# Reshaping a nanobody against a DUF2158 protein

The starting design is a 125-residue nanobody (VHH) that lays its three binding loops across the strands of its target, a DUF2158 domain-containing protein from Paracoccaceae. Every structure and binding outcome here comes from prediction, and none has been measured.

Target, possibly one domain of the protein: MKVELGSVVYLKSGGPLMTVEELGEHADARCAWFVDLAVQREWFALAALQPQDPPKAGVASPAKKVVK

Starting design: QVQLVESGGGSVQAGGSLRLSCAASGSVSSLFAMGWFRQAPGKEREGVAALIIIAGPPYYANSVKGRFTVSLDNAKNTVYLQMNSLKPEDTALYYCAALRPGEGGSSSGGEWDYWGQGTQVTVSA

A model of the two together, with the target as the first chain:
């Protein structure tokens, strides 16, 4: 599984789903999410992140599928 | 420099539906998220819904989950708020907001960067 810009991820230790906003130069990524519609941003080591699997059977990406 | 223009507000009876639109113009290619806020008279502005443009789950205030749906048309740079099963307590001035990508560094639970002027939604009993 690969973490790239726009990947939906969560911490291996648990936590909310986040979106990768920026990939860093030191095997890290800045991830963004919302709490009460206030944006939260933090840098995490890539090793600490678990990508949410892309949809395989019958599961669509949450945000992109609300269009039309 | 981004301009946001809301439309679709109006009056409706309880149980009805409305769809709000927010068209973004200007330097829109760099936006990270778009969302909806509302403010009722005498109350503080509260978040309603948000969507990260590239990917991610939609986000909703608990009071609107299951009734409101946020969606995006990238080709038109327009975000929508479909409001169903409307209640009088949904009466408010609804604002569109947009958020730029962050600069590096730590947490920045900050304000949204761009705001529209608002569109009124009035729900009568």
């Amino acid at each position: 599984m690969k973490v790239e810009l726009g990947s939906v991820v969560y911490l291996k230790s648990g936590g909310p789903l986040m979106t990768v906003e920026e990939l860093g130069e030191h095997a890290d990524a800045r991830c963004a999410w919302f709490v009460d519609l206030a944006v939260q941003r933090e840098w995490f080591a890539l090793a600490a992140l678990q990508p949410q699997d892309p949809p395989k059977a019958g599961v669509a990406s949450p945000a992109k599928k609300v269009v039309k | 420099q981004v301009q946001l223009v809301e439309s679709g507000g109006g009056s409706v009876q309880a149980g009805g539906s409305l769809r709000l639109s927010c068209a973004a113009s200007g330097s829109v290619s760099s936006l990270f998220a778009m969302g909806w806020f509302r403010q009722a008279p005498g109350k503080e502005r509260e978040g309603v819904a948000a969507l990260i443009i590239i990917a991610g789950p939609p986000y909703y205030a608990n009071s609107v989950k299951g009734r409101f749906t946020v969606s995006l048309d990238n080709a038109k740079n327009t975000v929508y708020l479909q409001m169903n099963s409307l209640k009088p307590e949904d009466t408010a001035l609804y604002y569109c907001a947009a958020l730029r990508p962050g600069e590096g560094g730590s947490s920045s639970g900050g304000e949204w960067d761009y705001w529209g002027q608002g569109t009124q939604v009035t729900v009568s009993a």

Numbering is sequential along each chain, with no antibody scheme. Binder residues A33, A50, I52, Y59, L99 and W112 gather around target F34. In CDR1, F32 rests on target E21 and A32, while the CDR3 backbone hydrogen-bonds to target E21, R30, V39 and R41. Each trial alters the best design so far, the parent sequence, and is compared with it.

## Trial 1: P58Y, L99Y, W112Q

In CDR2, P58 grazes target P62 and A63. In CDR3, L99 and W112 lie against target F34, with L99 also reaching V39. What do P58Y, L99Y and W112Q do to binding?

Predicted binding falls sharply, and no reliable pose emerges. Disturbing the cover over target F34 is a plausible cause, though no substitution is isolated.

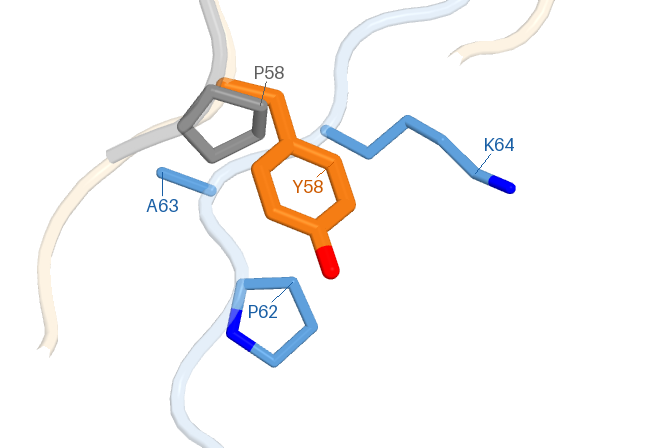
P58Y near target P62, A63 and K64, with the old side chain gray, the new one orange and target residues blue. In every panel, a dashed line is a polar contact in that particular model; some don't hold up in repeat predictions, and the text doesn't count them.

## Trial 2: A50I

A50 in CDR2 sits against target F34. Does the nanobody bind better with A50I?

Yes, it is predicted to, and this becomes the parent sequence. I50 touches both F34 and L37 of the target. Binder F32 gains target T19, while binder A33 loses target F34. The larger hydrocarbon side chain probably fills hydrophobic space that alanine leaves open.

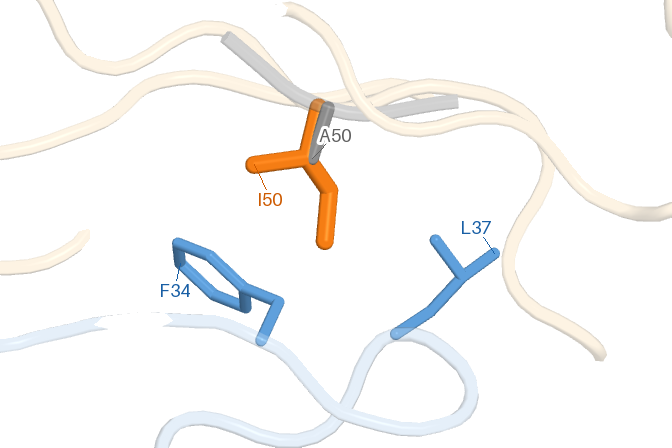
A50I beside target F34 and L37.

## Trial 3: F32Y, I52L, S107D

Binder F32 contacts target T19, E21 and A32, and I52 in CDR2 spans target T19 and F34. S107 in CDR3 now only brushes target V39 and R41. Are F32Y, I52L and S107D likely to make the binder stickier?

No, it is expected to be far less sticky, and it cannot be placed with confidence. The added hydroxyl, altered branching or new negative charge could each be responsible.

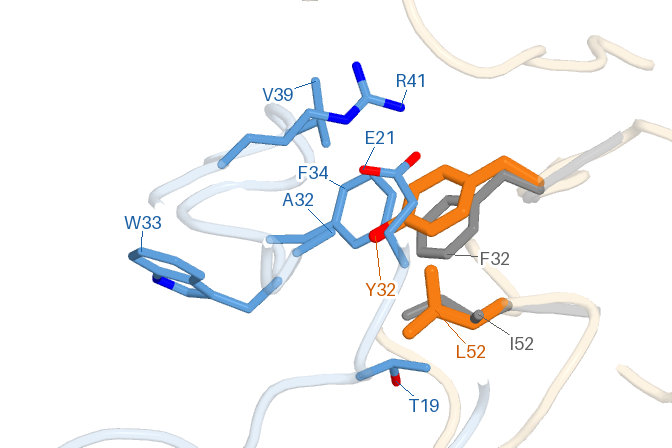
F32Y and I52L, laid onto the parent's pose, near target T19, E21, A32 and F34.

## Trial 4: F32S

F32S removes the CDR1 ring that covers target T19, E21 and A32. Does this variant outperform the parent sequence?

It underperforms badly in predicted binding, with no dependable pose. Small, polar serine presumably cannot replace the broad surface of phenylalanine.

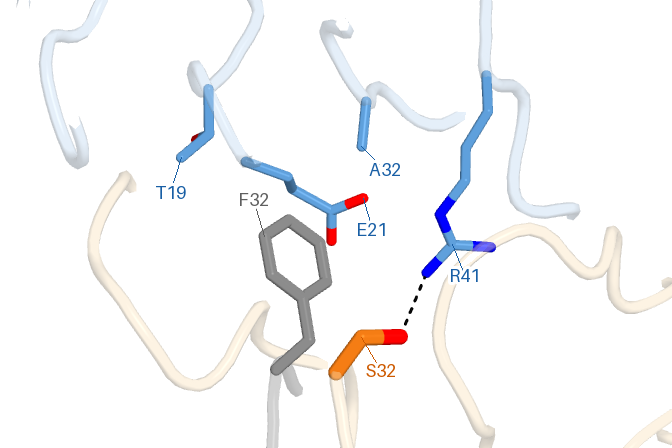
F32S with target T19, E21, A32 and R41.

## Trial 5: S108G, G109R

In CDR3, S108 and G109 both skim target V39. What follows for binding from S108G and G109R?

Computed binding is greatly reduced. The nanobody shifts, pairing the backbones of its G108 and G110 with target R41 and V39, while its R109 meets target A38 and Q40. These new contacts do not explain the loss.

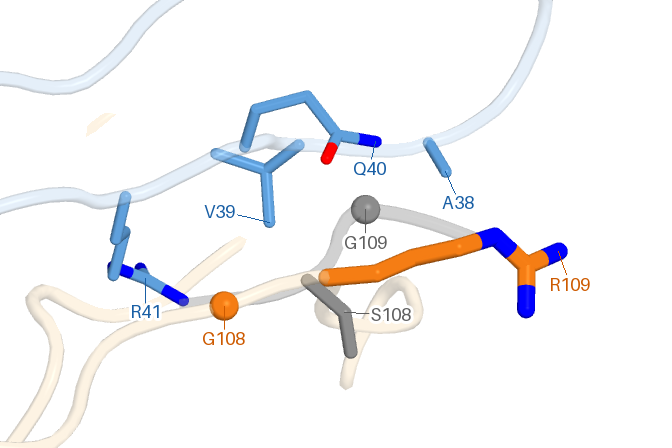
G109R and S108G along target A38, V39, Q40 and R41.

## Trial 6: I50A, I52V, S106T

Binder I50 touches target F34 and L37, binder I52 touches target T19 and F34, and S106 in CDR3 hydrogen-bonds to target E42. Is binding better with I50A, I52V and S106T?

No, it is modelled as far worse. In a shifted pose, A50 hardly reaches its former partners, V52 loses target F34, and T106 trades its hydrogen bond for a faint touch on target W43. Trimming both isoleucines may loosen the hydrophobic centre.

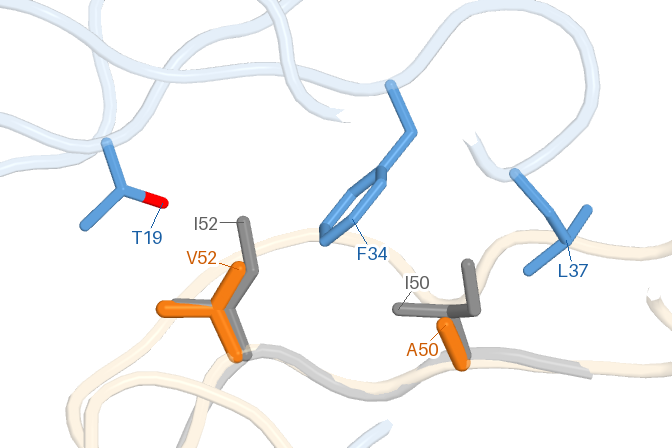
I52V and I50A near target T19, F34 and L37.

## Trial 7: F32Y, P57W, Y59L

Binder F32 covers target T19, E21 and A32. In CDR2, P57 leans on target L17 and Y59 on target F34. Should F32Y, P57W and Y59L give a stickier binder?

No, the prediction is much weaker binding, without a trustworthy pose. F32Y has now appeared in two large losses, but never alone, so its own effect remains unknown.

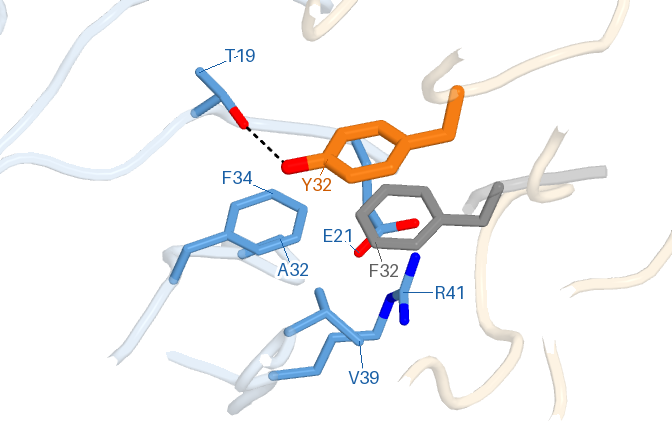
F32Y among target residues including T19, E21 and A32.

## Trial 8: G102H, G104Y

In CDR3, the G102 backbone hydrogen-bonds to target E21 and R30, and G104 grazes target E22, R30 and W43. Do G102H and G104Y beat the parent sequence?

They fall short in predicted binding. H102 keeps the hydrogen bonds and adds packing against target R30 and R41, but Y104 finds no lasting partner. Replacing both glycines with rings may restrict the turns this loop can make.

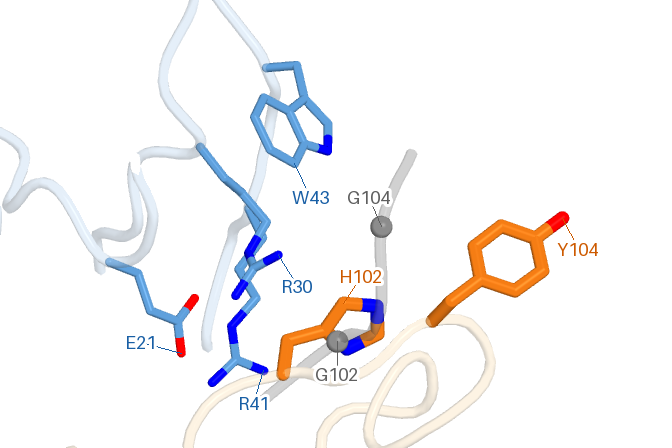
G102H and G104Y near target E21, R30, R41 and W43.

## Trial 9: I54L, S107L, G109S

I54 in CDR2 rests on target G6. Binder S107 lightly touches target V39 and R41, and binder G109 just reaches the same valine. How does binding respond to I54L, S107L and G109S?

It drops steeply in the prediction. The pose moves, with L54 still on target G6, L107 against target R30, R41 and E42, and S109 lacking steady contact. Leucine may suit those charged neighbours poorly, though its effect is not isolated.

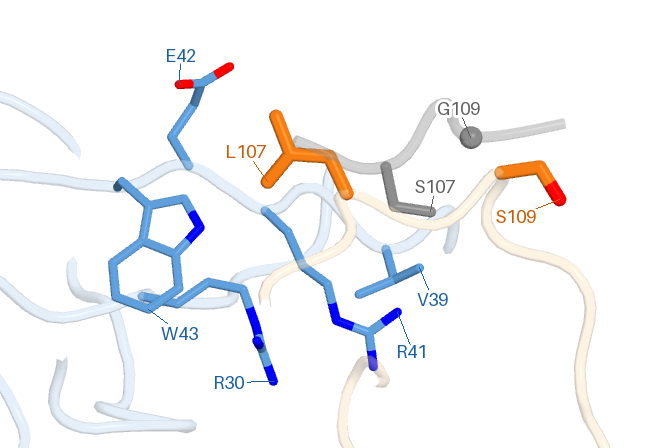
S107L and G109S near target R30, V39, R41 and E42.

## Trial 10: P101F, G102S

P101 in CDR3 lies against target E21, and binder G102 bonds through its backbone to target E21 and R30. Does the nanobody bind better with P101F and G102S?

Yes, computed binding improves, and both are carried forward. F101 stays on target E21, while S102 keeps the hydrogen bonds and adds contact with target R41. A broader surface at 101, a small side chain at 102, or both may improve the fit.

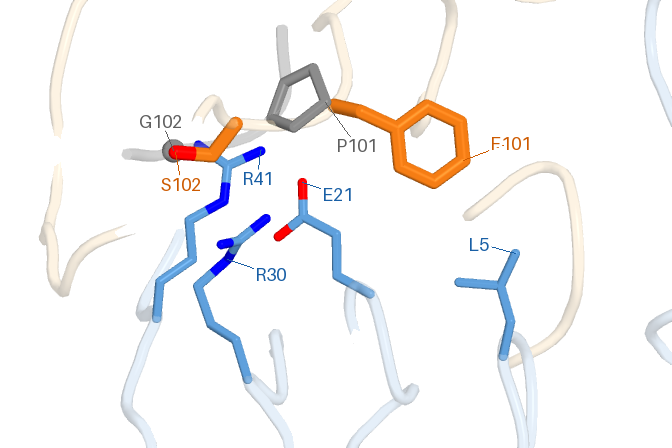
G102S and P101F with target L5, E21, R30 and R41.

## Trial 11: S102A, G105A, S108G

Binder S102 engages target E21, R30 and R41. Further along CDR3, G105 brushes target R30 and W43, and S108 brushes target R41. Are S102A, G105A and S108G likely to add stickiness?

Yes, the variant is predicted to be stickier and becomes the parent sequence. A102 keeps serine's contacts, suggesting that the hydroxyl is dispensable. A105 and G108 only skim target W43 and R41, respectively, so the contacts leave the gain unexplained.

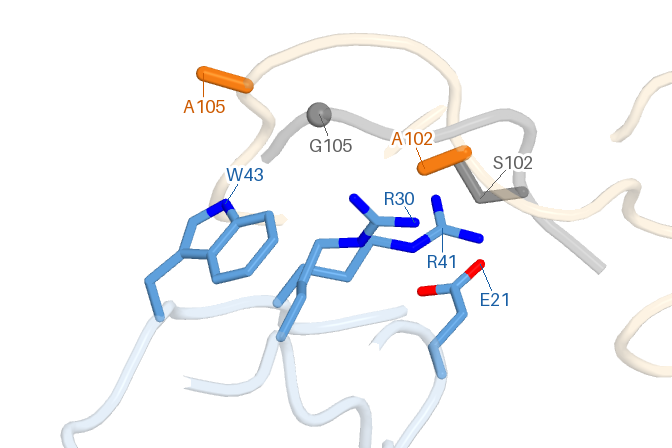
S102A and G105A with target E21, R30, R41 and W43.

## Trial 12: R100K, F101K, G109R

In CDR3, the R100 backbone bonds to target R41, F101 lies on target E21, and G109 grazes target V39. Does a variant with R100K, F101K and G109R outperform its parent?

It falls far behind in modelled binding. K100 retains the backbone bond, but K101 and R109 make only glancing contacts. Losing the ring or adding positive charge may outweigh gains elsewhere, such as binder L99 meeting target F34.

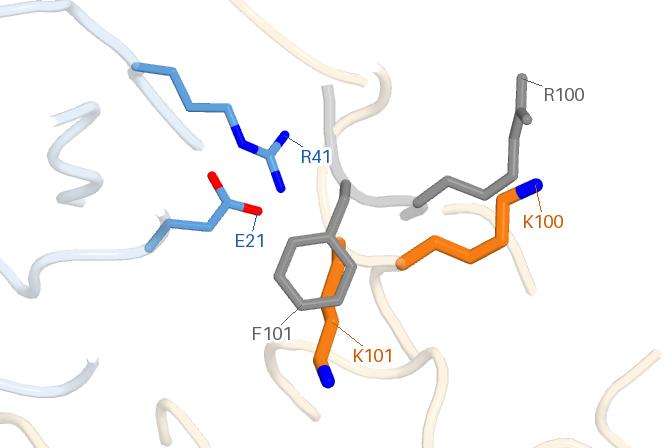
R100K and F101K beside target E21 and R41.

## Trial 13: F101K

Binder F101 rests on target E21, an acidic residue. What does the substitution F101K do by itself?

It greatly reduces predicted binding. One might expect a salt bridge, yet K101 scarcely touches target E21 or R41. The site seems to reward packing over charge, and the target's positive R41 may repel lysine. This substitution could account for the previous trial's loss.

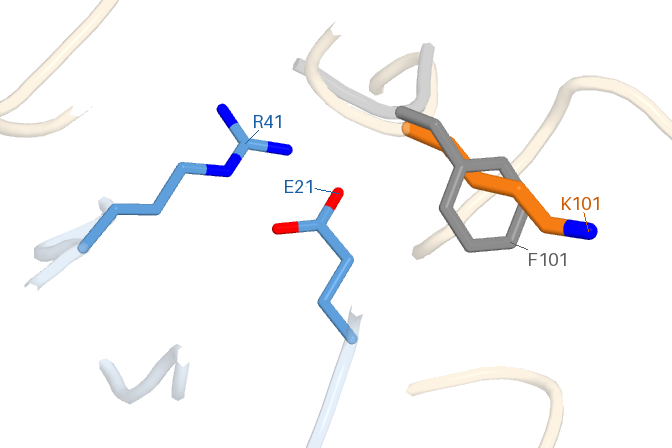
F101K beside target E21 and R41.

## Trial 14: I52V, P57L, F101K

Binder I52 contacts target T19 and F34, while binder P57 and F101 rest on target L17 and E21, respectively. Is binding better with I52V, P57L and F101K?

No, it is computed to be far worse. V52 keeps its partners and L57 adds target V8, but the pose moves and binder A55 loses its hydrogen bond to target T19. K101 again makes little contact and could explain the drop alone.

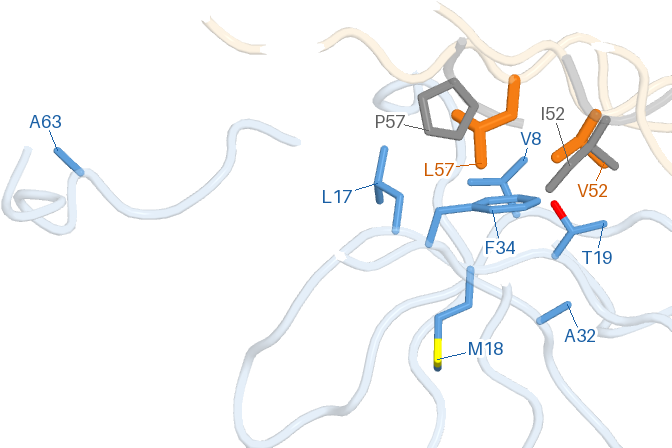
I52V and P57L near target V8, L17, T19 and F34.

## Trial 15: A55S, S106G

The backbone of A55 in CDR2 bonds to target T19, and binder S106 now just reaches target R30. Are A55S and S106G likely to make the binder stickier?

No, predicted binding is about the same, and the parent sequence stays. Both contacts persist, probably because neither depends much on the side chain.

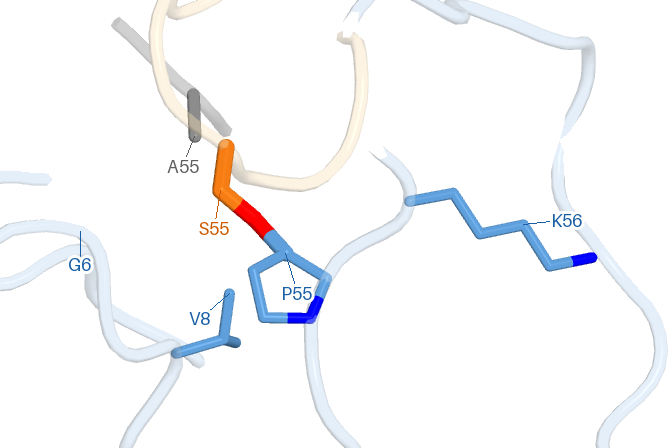
A55S near target G6, V8, P55 and K56.

## Trial 16: I52V

I52V removes one carbon from the binder side chain spanning target T19 and F34. Does this variant surpass the parent sequence?

It trails by a wide margin in predicted binding. V52 touches the same partners, but the nanobody shifts. Perhaps the shorter side chain reaches them only at the expense of the overall fit.

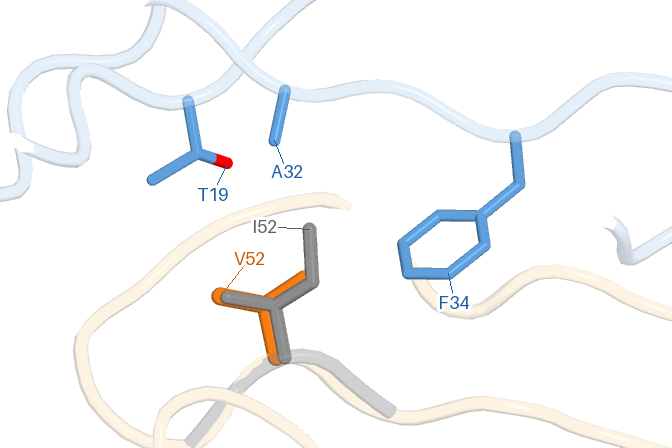
I52V with target T19, A32 and F34.

## Trial 17: P57L, G109R

Binder P57 sits on target L17, and binder G109 skims target V39. What is the consequence of P57L with G109R?

Modelled binding is much reduced. In an altered pose, L57 leaves target L17, R109 meets target Q40, and binder A55 loses its bond to target T19. Both variants containing P57L lose that bond, hinting that proline's rigid ring holds CDR2 in shape.

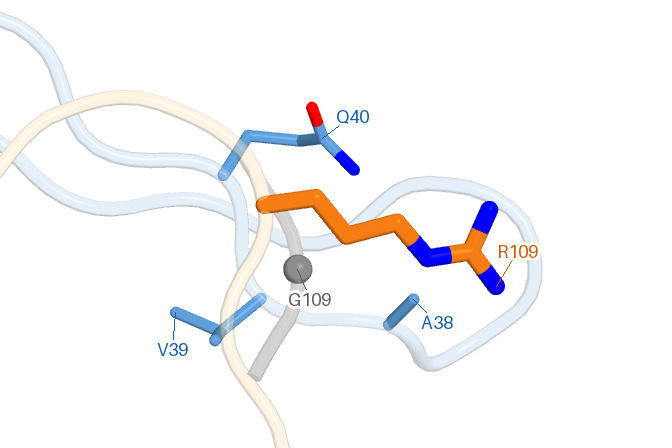
G109R near target A38, V39 and Q40.

## Trial 18: G56L, L99A, G109N

G56 in CDR2 brushes target V8, T19 and S61. Binder L99 presses on target V39, which binder G109 grazes. Does the nanobody bind better with G56L, L99A and G109N?

No, it is predicted to bind far worse, and its placement is uncertain. Crowding at 56, lost hydrophobic contact at 99 or reduced backbone freedom could each contribute.

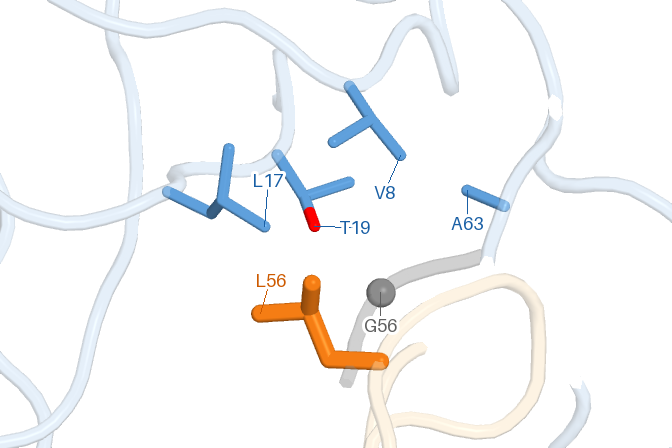
G56L near target V8, L17, T19 and A63.

## Trial 19: R100K

Binder R100 hydrogen-bonds to target R41 through its backbone. Is R100K alone likely to make the binder stickier?

No, expected binding is essentially unchanged, and the parent sequence is kept. The pose shifts, but the bond survives. Lysine probably serves because it offers the same backbone and charge.

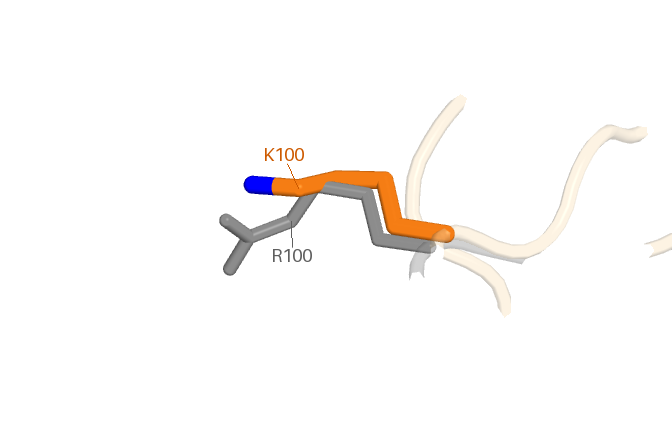
R100K, with no target residue close enough to be drawn.

## The final design: A50I, P101F, G102A, G105A, S108G

The best design comes from trial 11. It is predicted to bind far better than the start, with moderate confidence in the modelled interface.

Final design: QVQLVESGGGSVQAGGSLRLSCAASGSVSSLFAMGWFRQAPGKEREGVAILIIIAGPPYYANSVKGRFTVSLDNAKNTVYLQMNSLKPEDTALYYCAALRFAEGASSGGGEWDYWGQGTQVTVSA

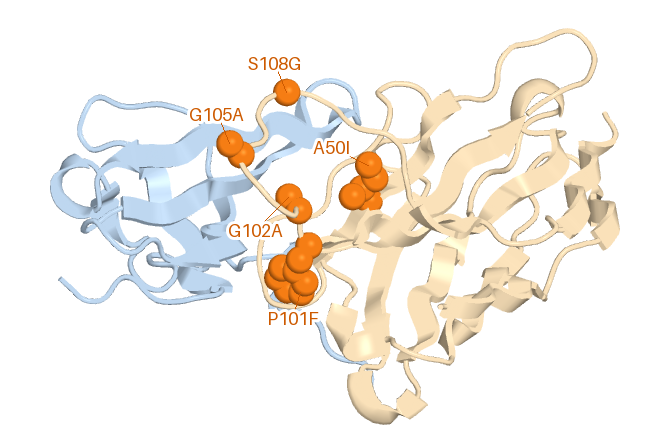
The final complex, with the target pale blue, the binder pale orange and side chains that differ from the start as orange spheres.

What, then, does this target want? The predictions favor a hydrophobic cluster around target F34, built from binder I50, I52, Y59 and W112, with L99 on nearby target V39. Isoleucine does better than alanine at 50 and much better than valine at 52. Over target E21, they favor phenylalanine at binder positions 32 and 101. At the edge, binder I54 covers target L5 and G6, P57 meets target L17, and S107 meets target E42.

Binder positions 55, 100 and 102 supply backbone hydrogen bonds and allow some choice: alanine or serine at 55, arginine or lysine at 100, and a small residue at 102, where the best design has alanine.

The predictions argue most directly against F32S, I52V and F101K. They also disfavor combinations that replace binder P57, L99 or G109, or put bulk at G56 or G104, though none of those substitutions is tested alone.